# Side-chain substitutions in a minibinder against ribosomal protein L19

A loop phenylalanine, exposed near the end of a strand, is the most distinctive feature of this site: a flat, greasy ring flanked by proline and serine. The target is 50S ribosomal protein L19 from Candidatus Roizmanbacteria, a protein of the large ribosomal subunit, and the binder is a 72-residue helical minibinder. The structures and binding effects described here are plausible, but all of them are computed and none has been measured.

Target sequence: MANHIIVKDVDCKIGDTIKISYSFKEGDKFKKQIFQGILLAIKGEGNNRMITVRKLSHDNLGIERIFPVISPFIESVTVVKHGVVRRSKLYFIRKLSESELRDRLT

Starting binder sequence: GDEERIERLFREAIAAARGFRDLNRIFVVFNYLRKANRDDPRLQAALDRIAGLLAEAEQRIQEDRQRRRANQ

Backbone model:
Amino acid sequence: MANHIIVKDVDCKIGDTIKISYSFKEGDKFKKQIFQGILLAIKGEGNNRMITVRKLSHDNLGIERIFPVISPFIESVTVVKHGVVRRSKLYFIRKLSESELRDRLT
Amino acid sequence: GDEERIERLFREAIAAARGFRDLNRIFVVFNYLRKANRDDPRLQAALDRIAGLLAEAEQRIQEDRQRRRANQ
Repeated sequence: MANHIIVKDVDCKIGDTIKISYSFKEGDKFKKQIFQGILLAIKGEGNNRMITVRKLSHDNLGIERIFPVISPFIESVTVVKHGVVRRSKLYFIRKLSESELRDRLT
Repeated sequence: GDEERIERLFREAIAAARGFRDLNRIFVVFNYLRKANRDDPRLQAALDRIAGLLAEAEQRIQEDRQRRRANQ
């Protein structure tokens, strides 16, 4: 089950807010653009691995973008905010031993 | 020479690319040639020209996907 992926040596997990710096062509020059959003999905295998990132906007109009993991135009990736535990903290704790939980939180 | 043949083949593949799977196949070869031939300035210059076409193709394919999703 792929709930995390390494992109440009950065371990990204579904639910994280990530910032992707990528190159795009404007006219005859390359320029850098930042796309920041929540990592929603990881799809594909091997060289066909792709991530879907949803840009957060004030009016809740989300723009989703696909980034192929092997794209030469991804310059860097930063995890801005780690996603919270998907289940409630109490429910998650009930599912894991105390040792496992401590390991995941440290 | 060889760099001109390589550039022509990339142009054809990029022009035929319809989706991210096509692009990813091209990316594999592009990334390999960049990495394996760092000491070949003529090939690197050809790859720089190819990079422009690849960037435009990725943007086109991304926009086409978004258009399809907006229409469905």

The phenylalanine is target Phe73. In the starting model, binder residues Phe27 on helix 2 and Leu54 and Ala55 on helix 3 all lie against it. Phe27 also covers target Pro68, Ile70, Ser71 and Pro72, while binder Phe20 sits on target Met50, Ile66 and Pro68. Around this greasy center lies a polar rim. Binder Glu56 pairs with target Lys25, binder Arg69 pairs with target Glu64, and the side chains of binder Asn31, Gln59, Gln62 and Gln66 hydrogen-bond to the target backbone. The starting design is the first current lead, and each mutant is compared with the lead of its moment.

## 1. L54F

The L54F mutant shows a large predicted loss, so the starting design remains the current lead. Binder Leu54 sits on helix 3 and packs against target Phe73. With phenylalanine in its place, the modelling settles on no reliable placement, so there are no new contacts to compare. The larger, rigid ring may simply not fit where leucine did, though this is an inference.

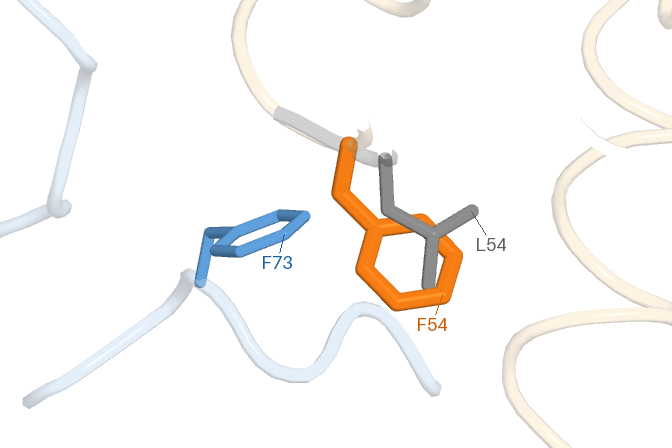
L54F near target Phe73, with the old side chain in gray, the new one in orange and the target in blue, the mutant being laid onto the earlier design's pose. Throughout, dashed lines are the polar contacts of just the one model drawn; only those that persist from model to model count as bonds in the text.

## 2. F27W/E56M

For the double mutant F27W/E56M, the result is again a large predicted loss, and the lead stands. Binder Phe27, on helix 2, covers target Pro68, Ile70, Ser71, Pro72 and Phe73. Binder Glu56, on helix 3, makes a salt bridge with target Lys25. No dependable arrangement emerges for the mutant. Methionine has no charge to offer a lysine, which probably hurts, but the bulkier tryptophan could be equally to blame, and the pair doesn't separate them.

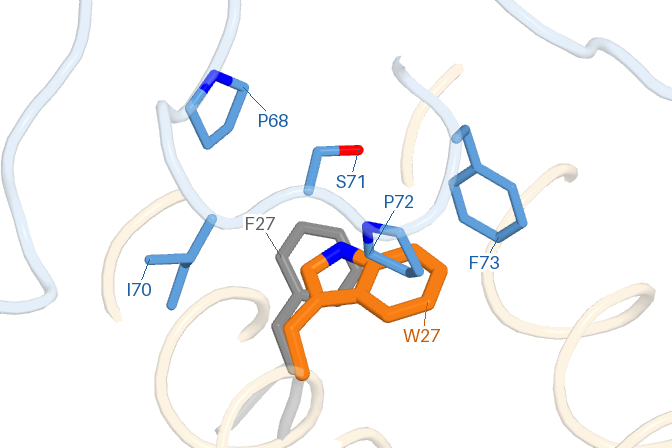
F27W beside target Pro68, Ile70, Ser71, Pro72 and Phe73, with the mutant laid onto the earlier design's pose.

## 3. Q62Y/Q66R

Substituting two helix 3 glutamines together, Q62Y/Q66R brings a large predicted loss and is not carried forward. In the lead, the Gln62 side chain hydrogen-bonds to the backbone of target Ile66, and that of Gln66 to the backbone of target Glu64. Tyr62 still lies on target Arg65 and Ile66 but without the hydrogen bond, and Arg66 finds no lasting partner. Binder Gln59 and Arg69 also lose their polar contacts with target Lys25 and Glu64. The likely cost is this loss of polar pairing, shared between the two substitutions in an unknown ratio.

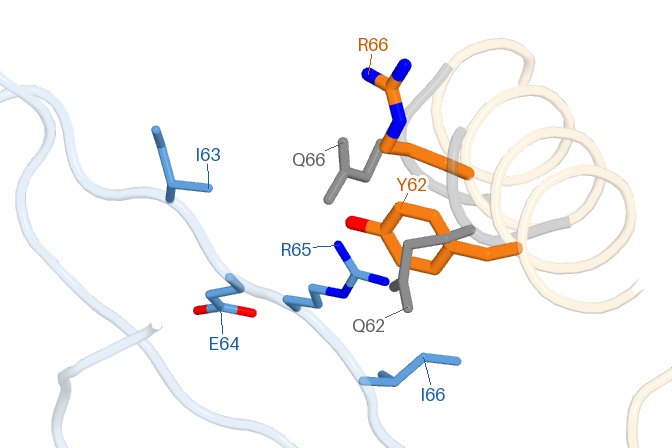
Q62Y and Q66R beside target Ile63, Glu64, Arg65 and Ile66.

## 4. F27A/F30L

The mutant F27A/F30L, which trims two helix 2 phenylalanines, suffers a large predicted loss; the lead is unchanged. Phe27 spans the target surface from Pro68 to Phe73, whereas Phe30 rests on target Pro72 alone. The model gives no trustworthy pose after the change. Alanine removes nearly all the greasy surface that Phe27 supplied, a reasonable explanation, although the part played by F30L remains unknown.

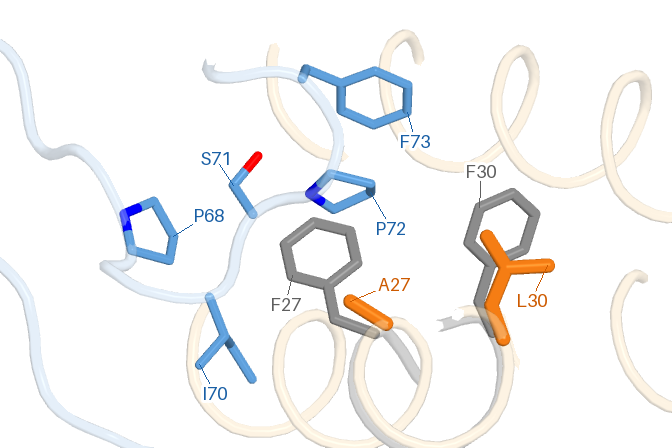
F27A and F30L beside target Pro68, Ile70, Ser71, Pro72 and Phe73, with the mutant laid onto the earlier design's pose.

## 5. F20W/A55W

F20W/A55W, one substitution on each helix, gives a predicted gain and becomes the current lead. Trp20 keeps the contacts of Phe20, on target Met50, Ile66 and Pro68. The larger change is on helix 3, where Ala55 touched only target Phe30 and Phe73. Trp55 instead reaches target Tyr22, Ser23, Phe24, Lys31, Gln33 and Phe73. Binder Glu58 now hydrogen-bonds to target Tyr22, and binder Arg65 pairs with target Glu64, while the contacts of binder Glu56 and Gln59 with target Lys25 disappear. The broad aromatic surface of Trp55 plausibly outweighs those losses, but F20W was not tried alone.

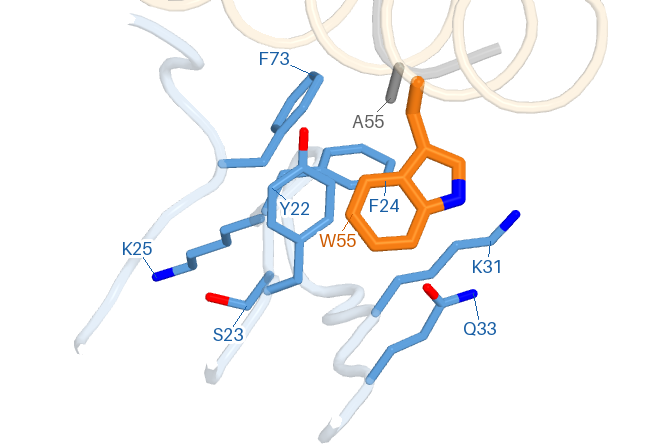
A55W beside target Tyr22, Ser23, Phe24, Lys25, Lys31, Gln33 and Phe73.

## 6. A51K/D64E

A predicted loss follows from A51K/D64E, both on helix 3, and the tryptophan-bearing lead is kept. Ala51 makes only slight contact with target Phe24 and Phe73; Lys51 packs more fully on target Phe30 and Phe73. Residue 64 has no steady target contact as either aspartate or glutamate. Meanwhile, binder Trp55 gives up target Tyr22, Ser23 and Lys31 for Lys25 and Phe30, and binder Glu56 regains its salt bridge with target Lys25. A charged lysine is probably a poor match for two phenylalanine rings, even though it touches them.

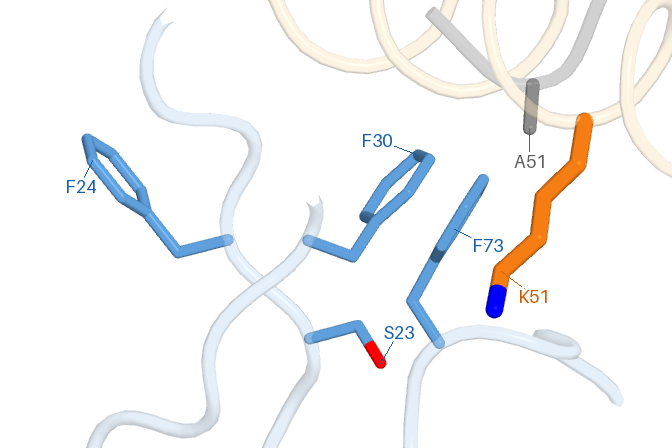
A51K beside target Ser23, Phe24, Phe30 and Phe73.

## 7. F30Y/N31M

On helix 2, F30Y/N31M yields a predicted loss, leaving the lead in place. Tyr30 rests on target Pro72 just as Phe30 did. Asn31 used its side chain to hydrogen-bond to the backbone of target Ile70; Met31 packs on target Ile70 and Pro72 instead. Binder Asn24 gains contact with target Ile70 while binder Phe27 loses it. Greasy contact from methionine perhaps fails to repay the missing hydrogen bond, though F30Y may contribute too.

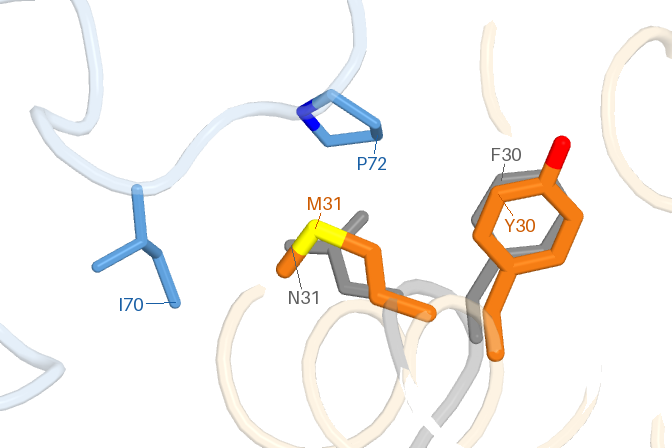
F30Y and N31M beside target Ile70 and Pro72.

## 8. A51K

Tried without a partner, A51K also comes out as a predicted loss, and the lead holds. Lys51 again packs on target Phe30 and Phe73. Binder Trp55 moves onto target Lys25 and Phe30, leaving Lys31 and Gln33, while binder Glu58 no longer packs on target Tyr22. Binder Glu56 recovers its salt bridge with target Lys25, so the mutant gains contacts as well as losing them. This result shows that lysine at position 51 is unfavorable in the model even without D64E, consistent with the mismatch between charge and aromatic surface.

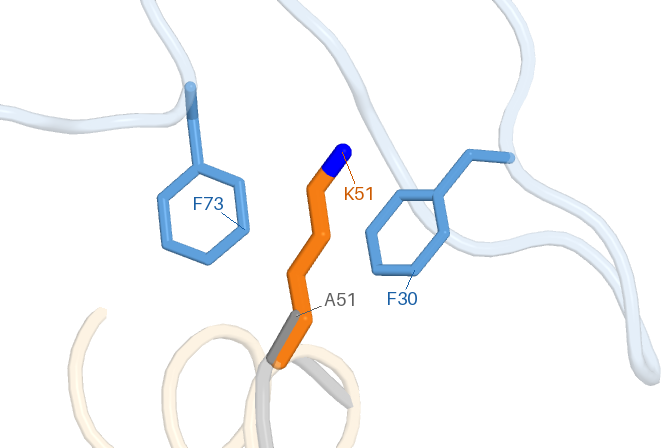
A51K beside target Phe30 and Phe73, with the old binder laid onto the new pose.

## 9. F27L/R65G

The F27L/R65G mutant, with one substitution on each helix, has a predicted loss and is set aside. Leu27 still covers target Pro68, Ile70 and Pro72 but no longer Ser71 or Phe73. On helix 3, Arg65 paired with target Glu64 and packed on target Ile66; Gly65 does neither. The hydrogen bond between binder Asn24 and target Asn48 goes as well. Both substitutions remove side-chain surface, which likely weakens the modelled interface, but their shares can't be told apart.

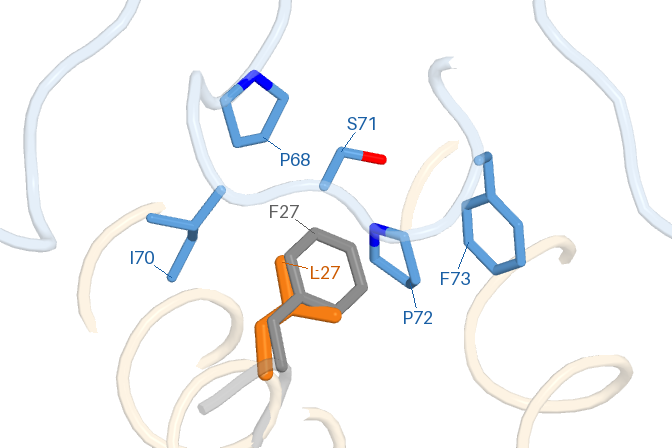
F27L beside target Pro68, Ile70, Ser71, Pro72 and Phe73.

## 10. W55S/Q62W

With W55S/Q62W on helix 3, the prediction is a loss, so Trp55 and Gln62 stay in the lead. Ser55 hydrogen-bonds to the backbone of target Lys25 and touches target Lys25, Phe30 and Phe73, a smaller footprint than tryptophan had. Trp62 retains only target Arg65, losing Ile66 and the hydrogen bond to its backbone. The whole binder shifts: binder Gln59 gains target Phe24 and the Lys25 backbone, while binder Trp20, Arg65 and Gln66 each lose a contact. Moving the aromatic bulk from position 55 to position 62 seems to suit this surface poorly.

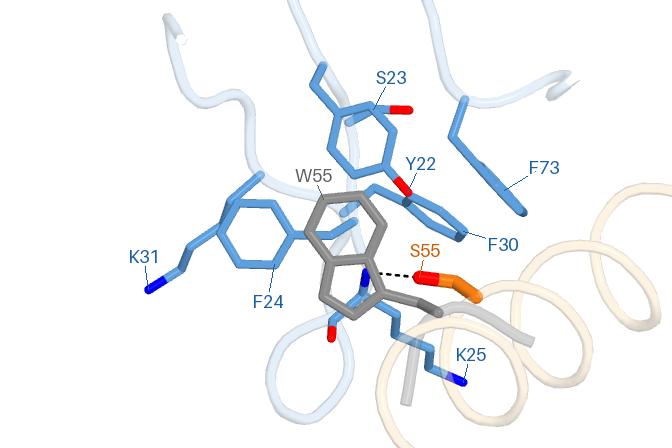
W55S beside target Tyr22, Ser23, Phe24, Lys25, Phe30, Lys31 and Phe73.

## 11. R49P/E58N

R49P/E58N, also on helix 3, results in a predicted loss; neither substitution is kept. Residue 49 has no steady target contact before or after. Glu58 hydrogen-bonds to target Tyr22 and packs on it, whereas Asn58 only grazes target Arg65 and Phe73. Binder Asn24 picks up target Pro68. Asparagine is shorter than glutamate and uncharged, which may explain the weaker contact, but an indirect effect of the proline can't be excluded.

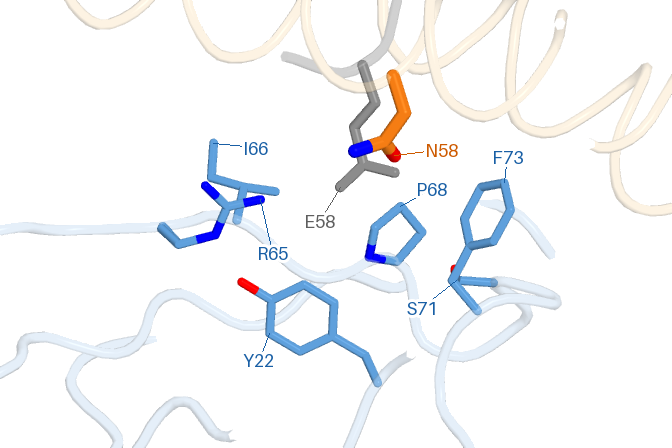
E58N beside target Tyr22, Arg65, Ile66, Pro68, Ser71 and Phe73.

## 12. R65Y/R69K

Near the end of helix 3, R65Y/R69K produces a predicted gain, and both substitutions enter the current lead. Arg65 paired with target Glu64 and packed on Ile66. Tyr65 hydrogen-bonds to that glutamate and packs on both residues. Lys69 preserves the salt bridge that Arg69 made with target Glu64. The hydrogen bond between binder Asn24 and target Asn48 is lost. Tyrosine's mix of ring and hydroxyl plausibly suits a spot where an acid adjoins greasy surface, though the two substitutions were tested only together.

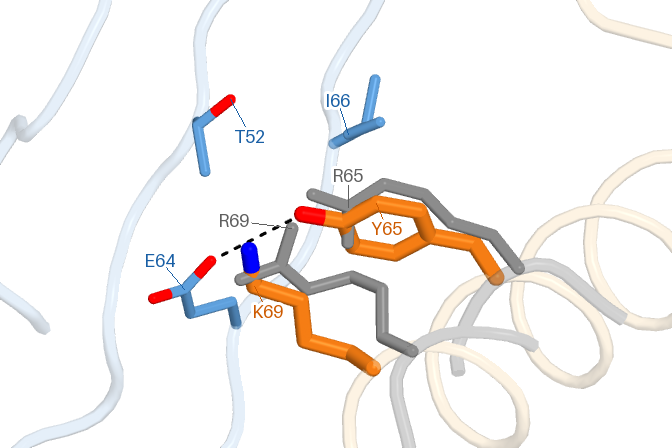
R65Y and R69K beside target Thr52, Glu64 and Ile66.

## 13. A51L/E58Q

The A51L/E58Q mutant carries a predicted loss against the updated lead, which remains in place. Leu51 packs on target Phe30, Pro72 and Phe73, well beyond alanine's faint touch. Gln58 swaps target Tyr22 for Phe73. Elsewhere, binder Trp55 leaves target Ser23 and Lys31, and binder Glu56 loses a salt bridge with target Lys31; binder Gln59 gains a hydrogen bond to target Arg65, and binder Lys69 packs on target Glu64. Glutamine lacks glutamate's negative charge, a possible handicap beside a basic surface, but the loss can't be assigned to either position.

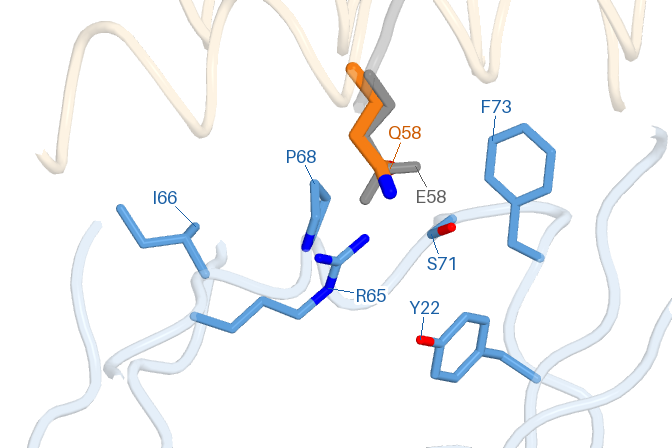
E58Q beside target Tyr22, Arg65, Ile66, Pro68, Ser71 and Phe73.

## 14. L54M/W55Y

For the neighboring helix 3 substitutions L54M/W55Y, the model again reports a predicted loss, and the lead is retained. Met54 stays on target Phe73, as leucine did. Tyr55 covers target Tyr22, Phe24 and Phe73 and hydrogen-bonds to Gln33, but leaves Ser23 and Lys31. Binder Asn24 and Glu58 gain polar contacts with target Asn48 and Arg65, while binder Glu56 loses target Lys31. Tyrosine's smaller aromatic surface may account for part of the loss; L54M could supply the rest.

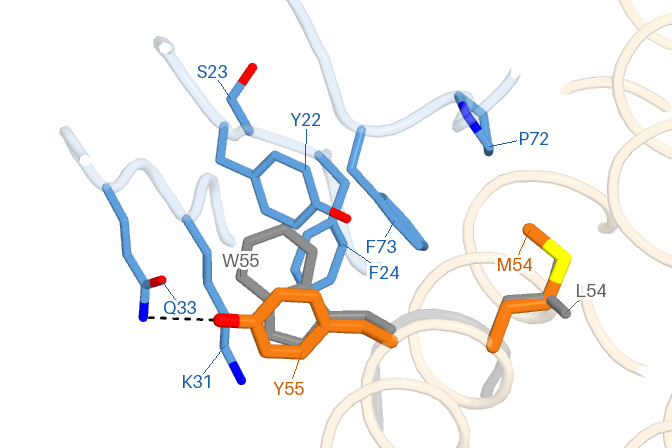
L54M and W55Y beside target Tyr22, Ser23, Phe24, Lys31, Gln33, Pro72 and Phe73.

## 15. A51Y

The single substitution A51Y earns a predicted gain and becomes the current lead. Where Ala51 barely met the target, Tyr51 packs on target Phe24, Lys25, Phe30, Pro72 and Phe73, and its side chain hydrogen-bonds to the backbone of target Ser23. Binder Asn24 gains target Asn48 and Pro68, and binder Asp48 packs on target Phe30. Binder Trp55 withdraws from target Ser23, Lys31 and Gln33, a cost that the new contacts appear to cover. An uncharged ring with a polar tip likely fits this mostly aromatic patch better than lysine's charged chain.

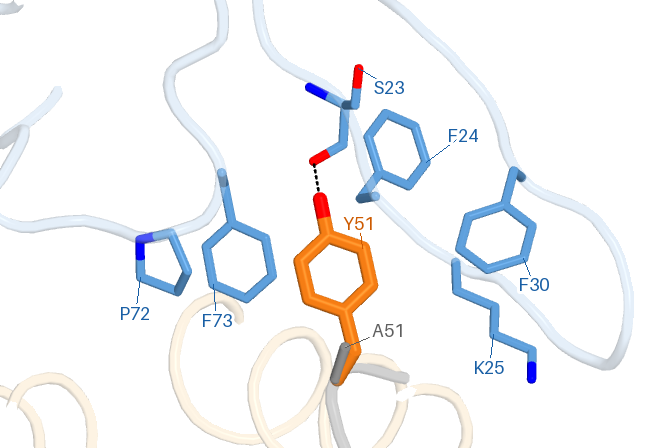
A51Y beside target Ser23, Phe24, Lys25, Phe30, Pro72 and Phe73.

## 16. Q59D

Q59D, a lone substitution on helix 3, meets a large predicted loss, and the A51Y lead stands. Gln59 hydrogen-bonds to target Arg65. The Asp59 model offers no reliable pose, so its contacts can't be read. An acid facing an arginine would normally be expected to help, so simple charge matching doesn't explain this outcome.

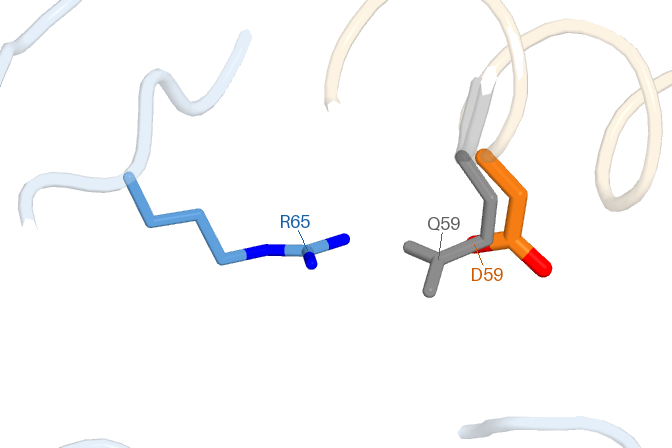
Q59D beside target Arg65.

## The final design

The best design overall is the A51Y mutant, which combines F20W, A51Y, A55W, R65Y and R69K. Its predicted improvement over the starting design is large.

Final binder sequence: GDEERIERLFREAIAAARGWRDLNRIFVVFNYLRKANRDDPRLQAALDRIYGLLWEAEQRIQEDYQRRKANQ

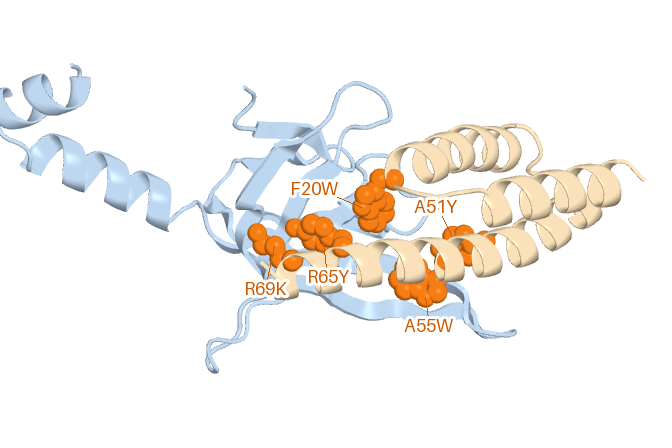
The whole final complex, with the target in pale blue, the binder in pale orange and the side chains that differ from the start as orange spheres.

## What this target wants from a binder

The predictions favor a broad aromatic and greasy face bordered by precise polar contacts. On helix 2, position 27 appears to need phenylalanine: tryptophan, alanine and leucine all appear in losing mutants, though always with a second substitution. Position 20 accepts tryptophan over target Met50, Ile66 and Pro68, and Asn31 is best kept for its hydrogen bond to the Ile70 backbone.

On helix 3, leucine is favored at position 54, where phenylalanine alone is costly. Tryptophan is favored at 55, since serine and tyrosine both occur in losing pairs. Position 51 rewards tyrosine, which spreads over target Phe24, Phe30 and Phe73 while reaching the Ser23 backbone. Lysine there loses even by itself, and leucine loses alongside E58Q.

The rim calls for matched polarity. Gln62 and Gln66 serve the target backbone, and Gln59 should not become aspartate. Glutamate looks preferable at 58, where it pairs with target Arg65 in the final model. Tyrosine at 65 and a basic residue at 69 both answer target Glu64. The predictions advise against trimming the aromatic core, placing a charge over the phenylalanines, or trading backbone-bonding side chains for bulk. More contacts alone are no guarantee: lysine and leucine at position 51 both touch more of the target than alanine, yet their mutants are predicted to be worse.